A tryptophan marks one edge of this site on a VapC family toxin from Acidobacteriota, part of a type II toxin-antitoxin system. Nearby lie a proline-bearing loop and several helices with both nonpolar and charged side chains. The binder is an antibody Fv. Every structure and binding effect here is a computed prediction, not an experimental finding.

Target sequence: MSILLDTHVFIWAIGGENRLSKTARTLLEDPDEIIFLSAASSWEIAIKWSKGALDLPGNPGTFIPEAIAAARISKLSITIRDSCYVADLPFHHKDPFDRLLIAQAQANDLRIFTNDRSFKKYDVDVFWV

Starting binder: VH: EVQLVESGGGLIQPGGSLRLSCVVSGFTVSDNFMSWIRQAPGKGLEWVSVILSDSIALYADSVKGRFTISRDSSQNTLYLQMNSLRAEDTAVYYCARRVGKFDAWGQGTLVTVSS VL: DIQMTQSPSPLSASVGDRVTITCQASQDIGTHLNWYQQKPGKAPKLLIHDASTLEAGVPSRFSGSGSGTDFTFTISSLQPEDIATYYCQQGYSPKTTFGGGTKVEIK

Modelled complex:
């Protein structure tokens, strides 16, 4: 089962990895694991950076492609089908980025790496980082 | 008090190798983006590299494939391994905290590449 | 790569003069521009980040302004201790670049 990163887990993987458990770090460094970053996460990062709420090595349009290539992280695009599937989720919380990640994980049979307890309320495989 | 102290500079022949160290105190090296920046004698500042995580780094094109940035969190130390050195690598090498803006700097260590 | 062009270089002024240094980026960098002071034999020191925000402890005679491609650094009344080389630096790209520097001297 391939891995889908929560936005904050991605940030920790590239600049705060001691915030991750040893097991999480081992899985993220395993060359046999397929790891995805959703466009939903890059969108959230871009918003936070533009408001000054997130420190990055530079603009996300240049930085994120370089970082995911260096980390061997795969891109996951958002389809219209993915975005519409959010409508079928129960209303356990309000965060539109998290809800889209859950929808994508269900549609693509992915395990979500997160430290957010809200994800455990949904029908999705969660790995606690 | 934040301090960064570089060492390991010296005189080396072209094609040689050298490893620079930067010992950090007052903050944790692994909690920060850490960079190397160099300044050739009488010239301006040039960014060299940034470490993002233990396995992920970015490099200036002029040093890519020859230089390797790394760190040891247990010793709170940043490293720059410099291989295949060239005369144009002659510079004072600074370690600096962050990328994007460099809010703390070491005193620098001089690397001279000459026959 | 984003090229940063500083002017003037060098600059001579008298104590008490208003000193103005300009920095031009080869593309729009928003406000992601920083200014550094480097005294002879010393490491650079960050004075201003994000075009206009002074670092803590930096005297108020220093200021910065601008956005996009054109930026200005000003010393409102030059002091003897301000003899240094001043650098602009763009933080917009992960491959950050510096201006060529402006050496400020007392005439």

Binder residues carry H: for the heavy chain or L: for the light chain, and target residues have no prefix. Numbering runs sequentially along each chain.

## Round 1: L:Tyr92

Does mutating L:tyrosine 92 to arginine damage the predicted interface? Yes, binding likely suffers badly. This CDR-L3 tyrosine rests against Trp49 and Asn59 and forms backbone hydrogen bonds with Asn59. With arginine, the binder cannot be placed reliably on the target. A flexible, charged chain is probably a poor substitute for the ring, and the starting design stays.

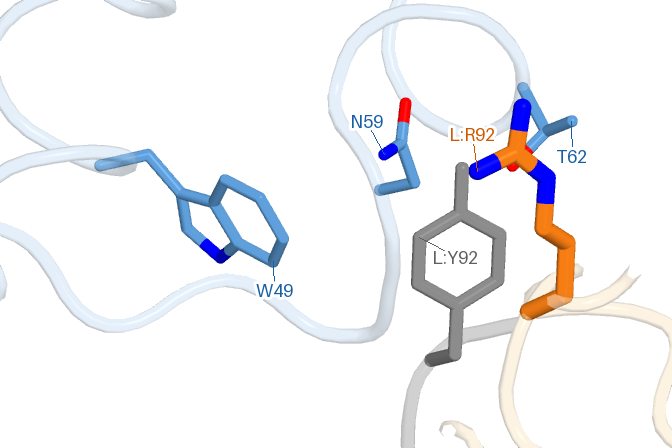
L:tyrosine 92 to arginine near Trp49, Asn59 and Thr62, with the old side chain gray, the new one orange and target residues blue. These views use one predicted model apiece and draw its polar contacts as dashes; the text follows the consensus of the predictions, so the two can differ.

## Round 2: H:Asp31 and H:Ile56

Do H:aspartate 31 to glutamate and H:isoleucine 56 to valine improve on the running best? Yes, predicted affinity is better. In CDR-H1, the aspartate's hydrogen bond to Asn18 goes, and glutamate finds no lasting partner. In CDR-H2, isoleucine meets only Ala71, whereas valine meets Ala70 too. The smaller side chain may sit better on this helix, but neither mutation can be credited alone. Both are carried forward.

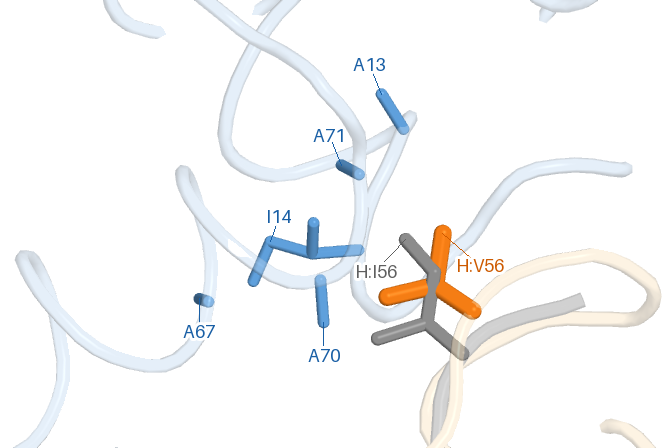
H:isoleucine 56 to valine near Ala13, Ile14, Ala67, Ala70 and Ala71.

## Round 3: H:Val99 and L:Pro94

Is complex formation favoured or disfavoured by H:valine 99 to isoleucine with L:proline 94 to arginine? It is strongly disfavoured in the prediction. The CDR-H3 valine has no consistent contact at this stage, while the CDR-L3 proline nestles against Thr62, Phe63 and Glu66. The variant yields no trustworthy arrangement and is dropped. Losing a compact, rigid ring is a plausible cause, though isoleucine may contribute.

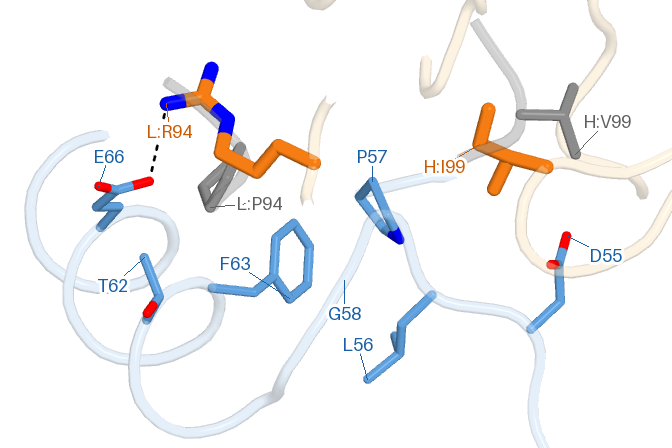
L:proline 94 to arginine and H:valine 99 to isoleucine, with the target's Asp55 to Gly58, Thr62, Phe63 and Glu66.

## Round 4: H:Asp54

Does the H:aspartate 54 to serine variant bind more tightly than the running best? No, predicted binding is much weaker. The CDR-H2 aspartate lies against Glu17 and shares a backbone hydrogen bond with it, despite their like charges. Serine removes that repulsion and adds a hydrogen bond, but loses the packing. H:Ser55 also leaves Glu29, and H:Leu58 leaves Glu66. Charge relief apparently is not enough, so aspartate stays.

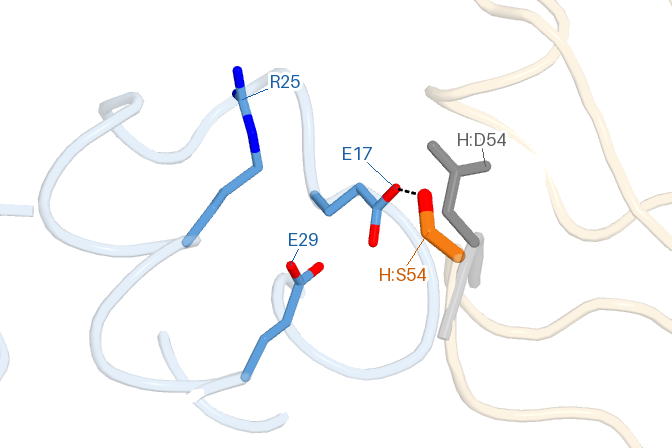
H:aspartate 54 to serine near Glu17, Arg25 and Glu29.

## Round 5: H:Leu52

Would H:leucine 52 to isoleucine make the binder behave any differently? Yes, it is expected to bind far more weakly. This CDR-H2 leucine fits against Phe63 and Ala67, while isoleucine gives no dependable binding position. The two are equally large, but isoleucine branches nearer the backbone, which suggests that shape matters here. Leucine is retained.

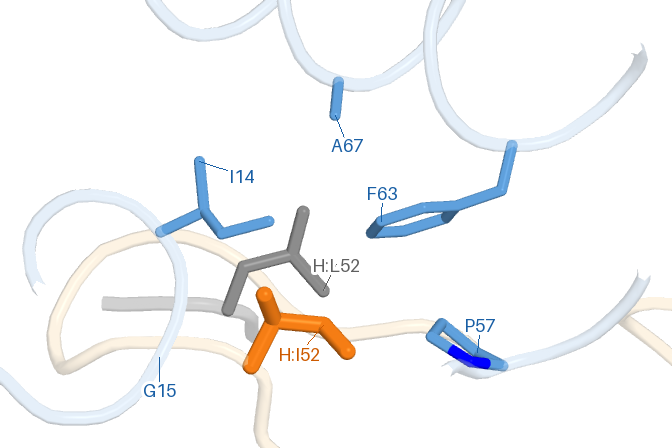
H:leucine 52 to isoleucine near Ile14, Gly15, Pro57, Phe63 and Ala67.

## Round 6: H:Val56

How is binding affected by H:valine 56 to aspartate? Negatively, according to the prediction. Valine covers Ala70 and Ala71, whereas aspartate only grazes Ala70. The binder shifts, taking H:Leu52 off Phe63 and H:Asp54 off Glu17. Alanine methyl groups offer a carboxylate no partner, which likely explains the loss. Valine remains.

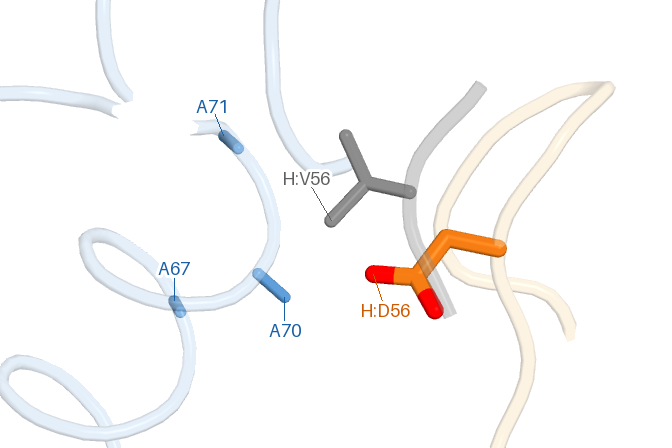
H:valine 56 to aspartate near Ala67, Ala70 and Ala71.

## Round 7: H:Phe33 and H:Ala57

Do H:phenylalanine 33 to tyrosine and H:alanine 57 to valine harm the interface? Yes, predicted binding suffers greatly. The CDR-H1 phenylalanine lies on Gly15 and Pro57; tyrosine keeps Gly15 but trades Pro57 for Asp55. In CDR-H2, alanine brushes Ala70, and valine holds no contact. The binder moves, and H:Val56 loses Ala70. Either the hydroxyl or the extra bulk could be responsible, and neither mutation is kept.

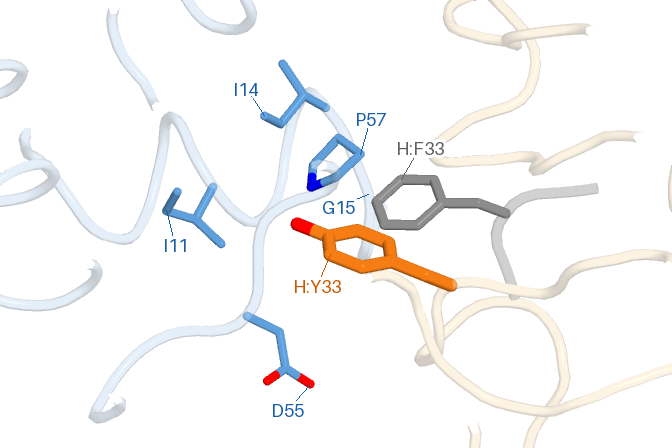
H:phenylalanine 33 to tyrosine near Ile11, Ile14, Gly15, Asp55 and Pro57.

## Round 8: H:Phe33 and L:Lys95

Do H:phenylalanine 33 to isoleucine and L:lysine 95 to asparagine give better affinity than the running best? No, computed affinity is poorer. Where the ring covers Gly15 and Pro57, isoleucine only skims Gly15 and Asp55. The CDR-L3 lysine forms a salt bridge with Glu66, which neutral asparagine cannot replace. The binder shifts, and either loss could explain the result. The pair is discarded.

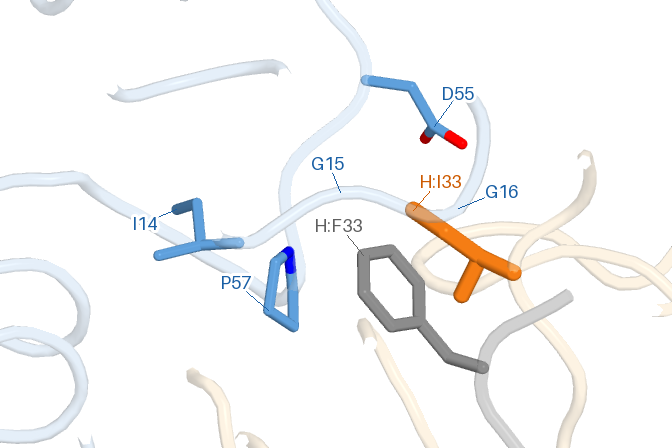
H:phenylalanine 33 to isoleucine near Ile14, Gly15, Gly16, Asp55 and Pro57.

## Round 9: H:Asp54

Does H:aspartate 54 to asparagine favour or disfavour complex formation? The prediction disfavours it. Asparagine preserves the packing and backbone hydrogen bond at Glu17, adds another hydrogen bond and removes the like charge. That looks attractive, so the local contacts do not explain the outcome. Elsewhere, H:Ser55 loses Glu29 and L:Tyr92 loses Thr62, echoing the serine variant. The running best stands.

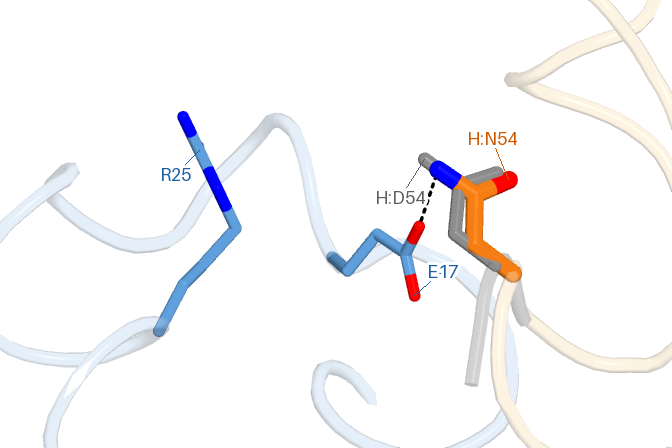
H:aspartate 54 to asparagine near Glu17 and Arg25.

## Round 10: L:His32

Does the L:histidine 32 to asparagine variant bind more tightly? Yes, it is predicted to. The CDR-L1 histidine leans on Trp49, while the smaller asparagine makes only glancing contact with Trp49 and Asn59. No new bond accounts for the gain, but ring contact from this position seems dispensable. Asparagine joins the running best.

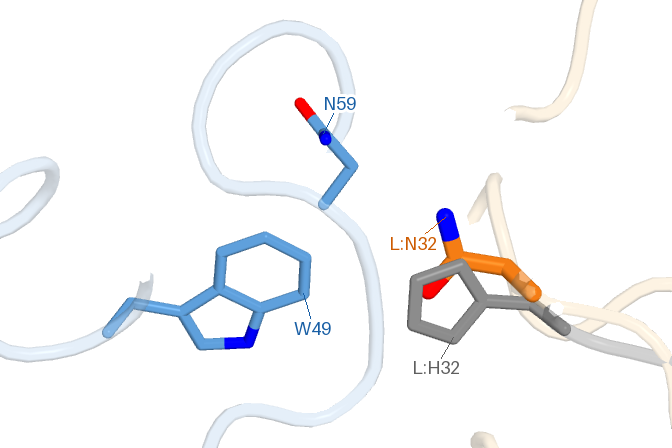
L:histidine 32 to asparagine near Trp49 and Asn59.

## Round 11: H:Ser53

Would H:serine 53 to arginine change how the binder holds the target? Yes, the modelled hold is far weaker. This CDR-H2 serine lightly touches Ala13 and Glu17. Arginine could in principle pair with that glutamate, yet no credible complex emerges. There may be too little room for it, and serine stays.

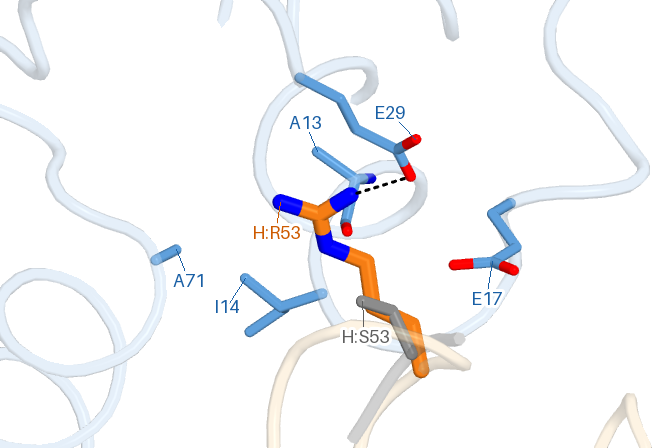
H:serine 53 to arginine near Ala13, Ile14, Glu17, Glu29 and Ala71.

## Round 12: H:Leu58 and L:Tyr92

How do H:leucine 58 to aspartate and L:tyrosine 92 to valine affect binding? Very negatively, the model predicts. The CDR-H2 leucine just reaches Glu66 and Ala70, while the tyrosine now packs and hydrogen bonds with Asn59 and Thr62. The variant has no reliable placement and is set aside. Aspartate may repel Glu66, and valine may be too small to replace the ring, but their effects cannot be separated.

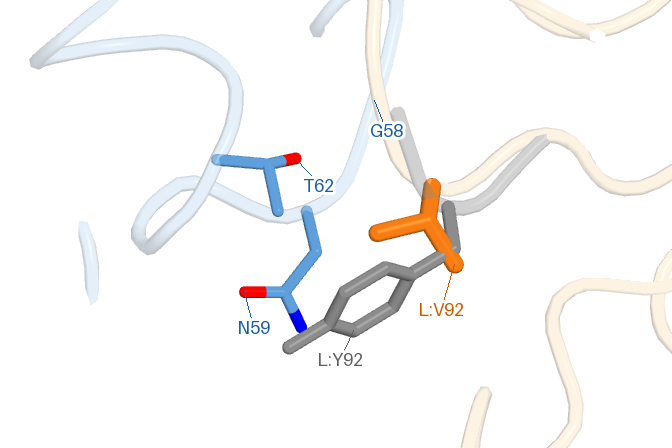
L:tyrosine 92 to valine near Gly58, Asn59 and Thr62, with the variant laid onto the earlier design's pose.

## Round 13: H:Val99

Does H:valine 99 to threonine damage the interface? No, it likely benefits predicted binding. Valine at this point rests on Pro57, whereas threonine sits against Asp55. Next door, H:Gly100 gains a hydrogen bond between its backbone and that of Leu56. Exchanging a methyl for a hydroxyl may suit the polar aspartate and let the two loops align. Threonine is carried forward.

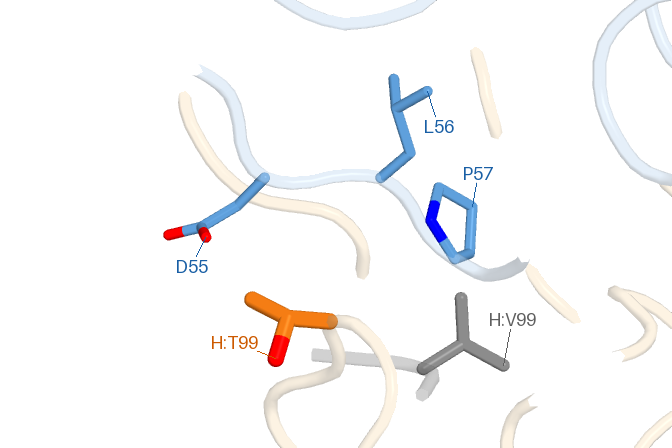
H:valine 99 to threonine near Asp55, Leu56 and Pro57, with the old binder laid onto the new pose.

## Round 14: H:Asp54 and H:Gly100

Do H:aspartate 54 to glutamine and H:glycine 100 to aspartate raise affinity above the running best? Yes, expected affinity is better. Glutamine keeps the backbone hydrogen bond to Glu17, shedding both the like charge and the packing. In CDR-H3, aspartate retains glycine's backbone bond to Leu56. H:Ser30 gains a hydrogen bond to Asn18, and H:Arg98 one to the Pro57 backbone. Since serine and asparagine fared worse at H:54, charge removal alone is an unlikely explanation. Both mutations are kept, with shared credit.

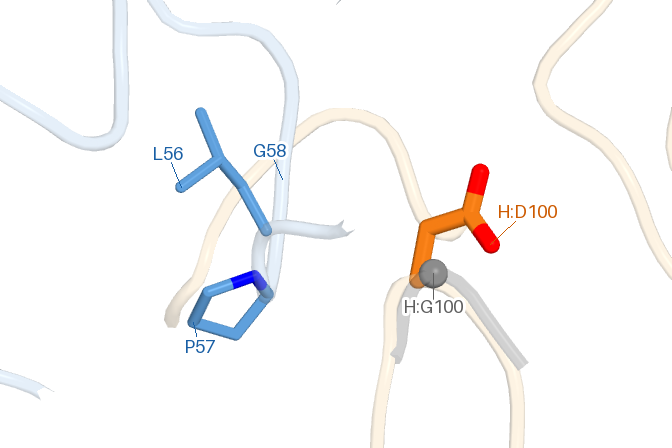
H:glycine 100 to aspartate near Leu56, Pro57 and Gly58.

## Round 15: H:Phe33 and H:Thr99

Is the complex favoured or disfavoured by H:phenylalanine 33 to valine with H:threonine 99 to valine? It is heavily disfavoured in the prediction. Phenylalanine spans Ile14, Gly15 and Pro57, but its replacement reaches only Pro57. At H:99, contact moves from Asp55 back to Pro57. H:Arg98 lets go of Pro57, and H:Glu31 loses a salt bridge with Arg19. Shrinking the ring and undoing round 13 may both contribute, and neither is kept.

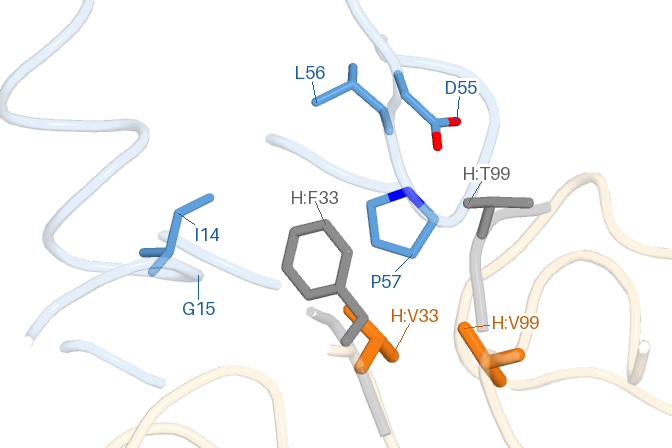
H:phenylalanine 33 to valine and H:threonine 99 to valine near Ile14, Gly15, Asp55, Leu56 and Pro57.

## What the target wants

The best design comes from round 14 and is predicted to bind far better than the start, with a confidently modelled interface. Its new residues are H:Glu31, H:Gln54, H:Val56, H:Thr99, H:Asp100 and L:Asn32.

Final binder: VH: EVQLVESGGGLIQPGGSLRLSCVVSGFTVSENFMSWIRQAPGKGLEWVSVILSQSVALYADSVKGRFTISRDSSQNTLYLQMNSLRAEDTAVYYCARRTDKFDAWGQGTLVTVSS VL: DIQMTQSPSPLSASVGDRVTITCQASQDIGTNLNWYQQKPGKAPKLLIHDASTLEAGVPSRFSGSGSGTDFTFTISSLQPEDIATYYCQQGYSPKTTFGGGTKVEIK

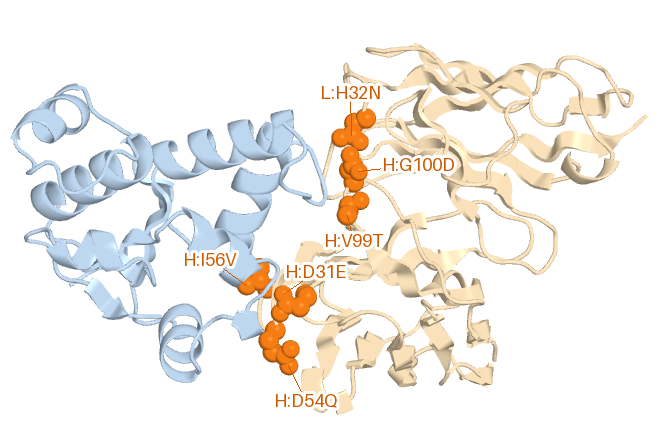
The whole final complex, with the target pale blue, the binder pale orange and side chains that differ from the start as orange spheres.

The predictions favour well-fitted nonpolar side chains at the centre: H:Leu52 on Phe63 and Ala67, and H:Val56 on Ala70 and Ala71. They also favour L:Tyr92 beside Asn59 and Thr62. H:Phe33 across Ile14, Gly15 and Pro57 and L:Pro94 against Thr62, Phe63 and Glu66 seem worth preserving, though both were changed only in pairs.

Around that core, the predictions favour polar residues. Small ones suit H:99 beside Asp55 and L:32 beside Trp49. H:Arg98 and H:Asp100 hydrogen bond to the target loop's backbone, while H:Glu31 pairs with Arg19 and the framework's H:Arg71 with Glu17.

The predictions argue against arginine at H:53 or L:92, isoleucine at H:52 and a negative charge at H:56. They also disfavour serine or asparagine at H:54, even though each adds a hydrogen bond to Glu17.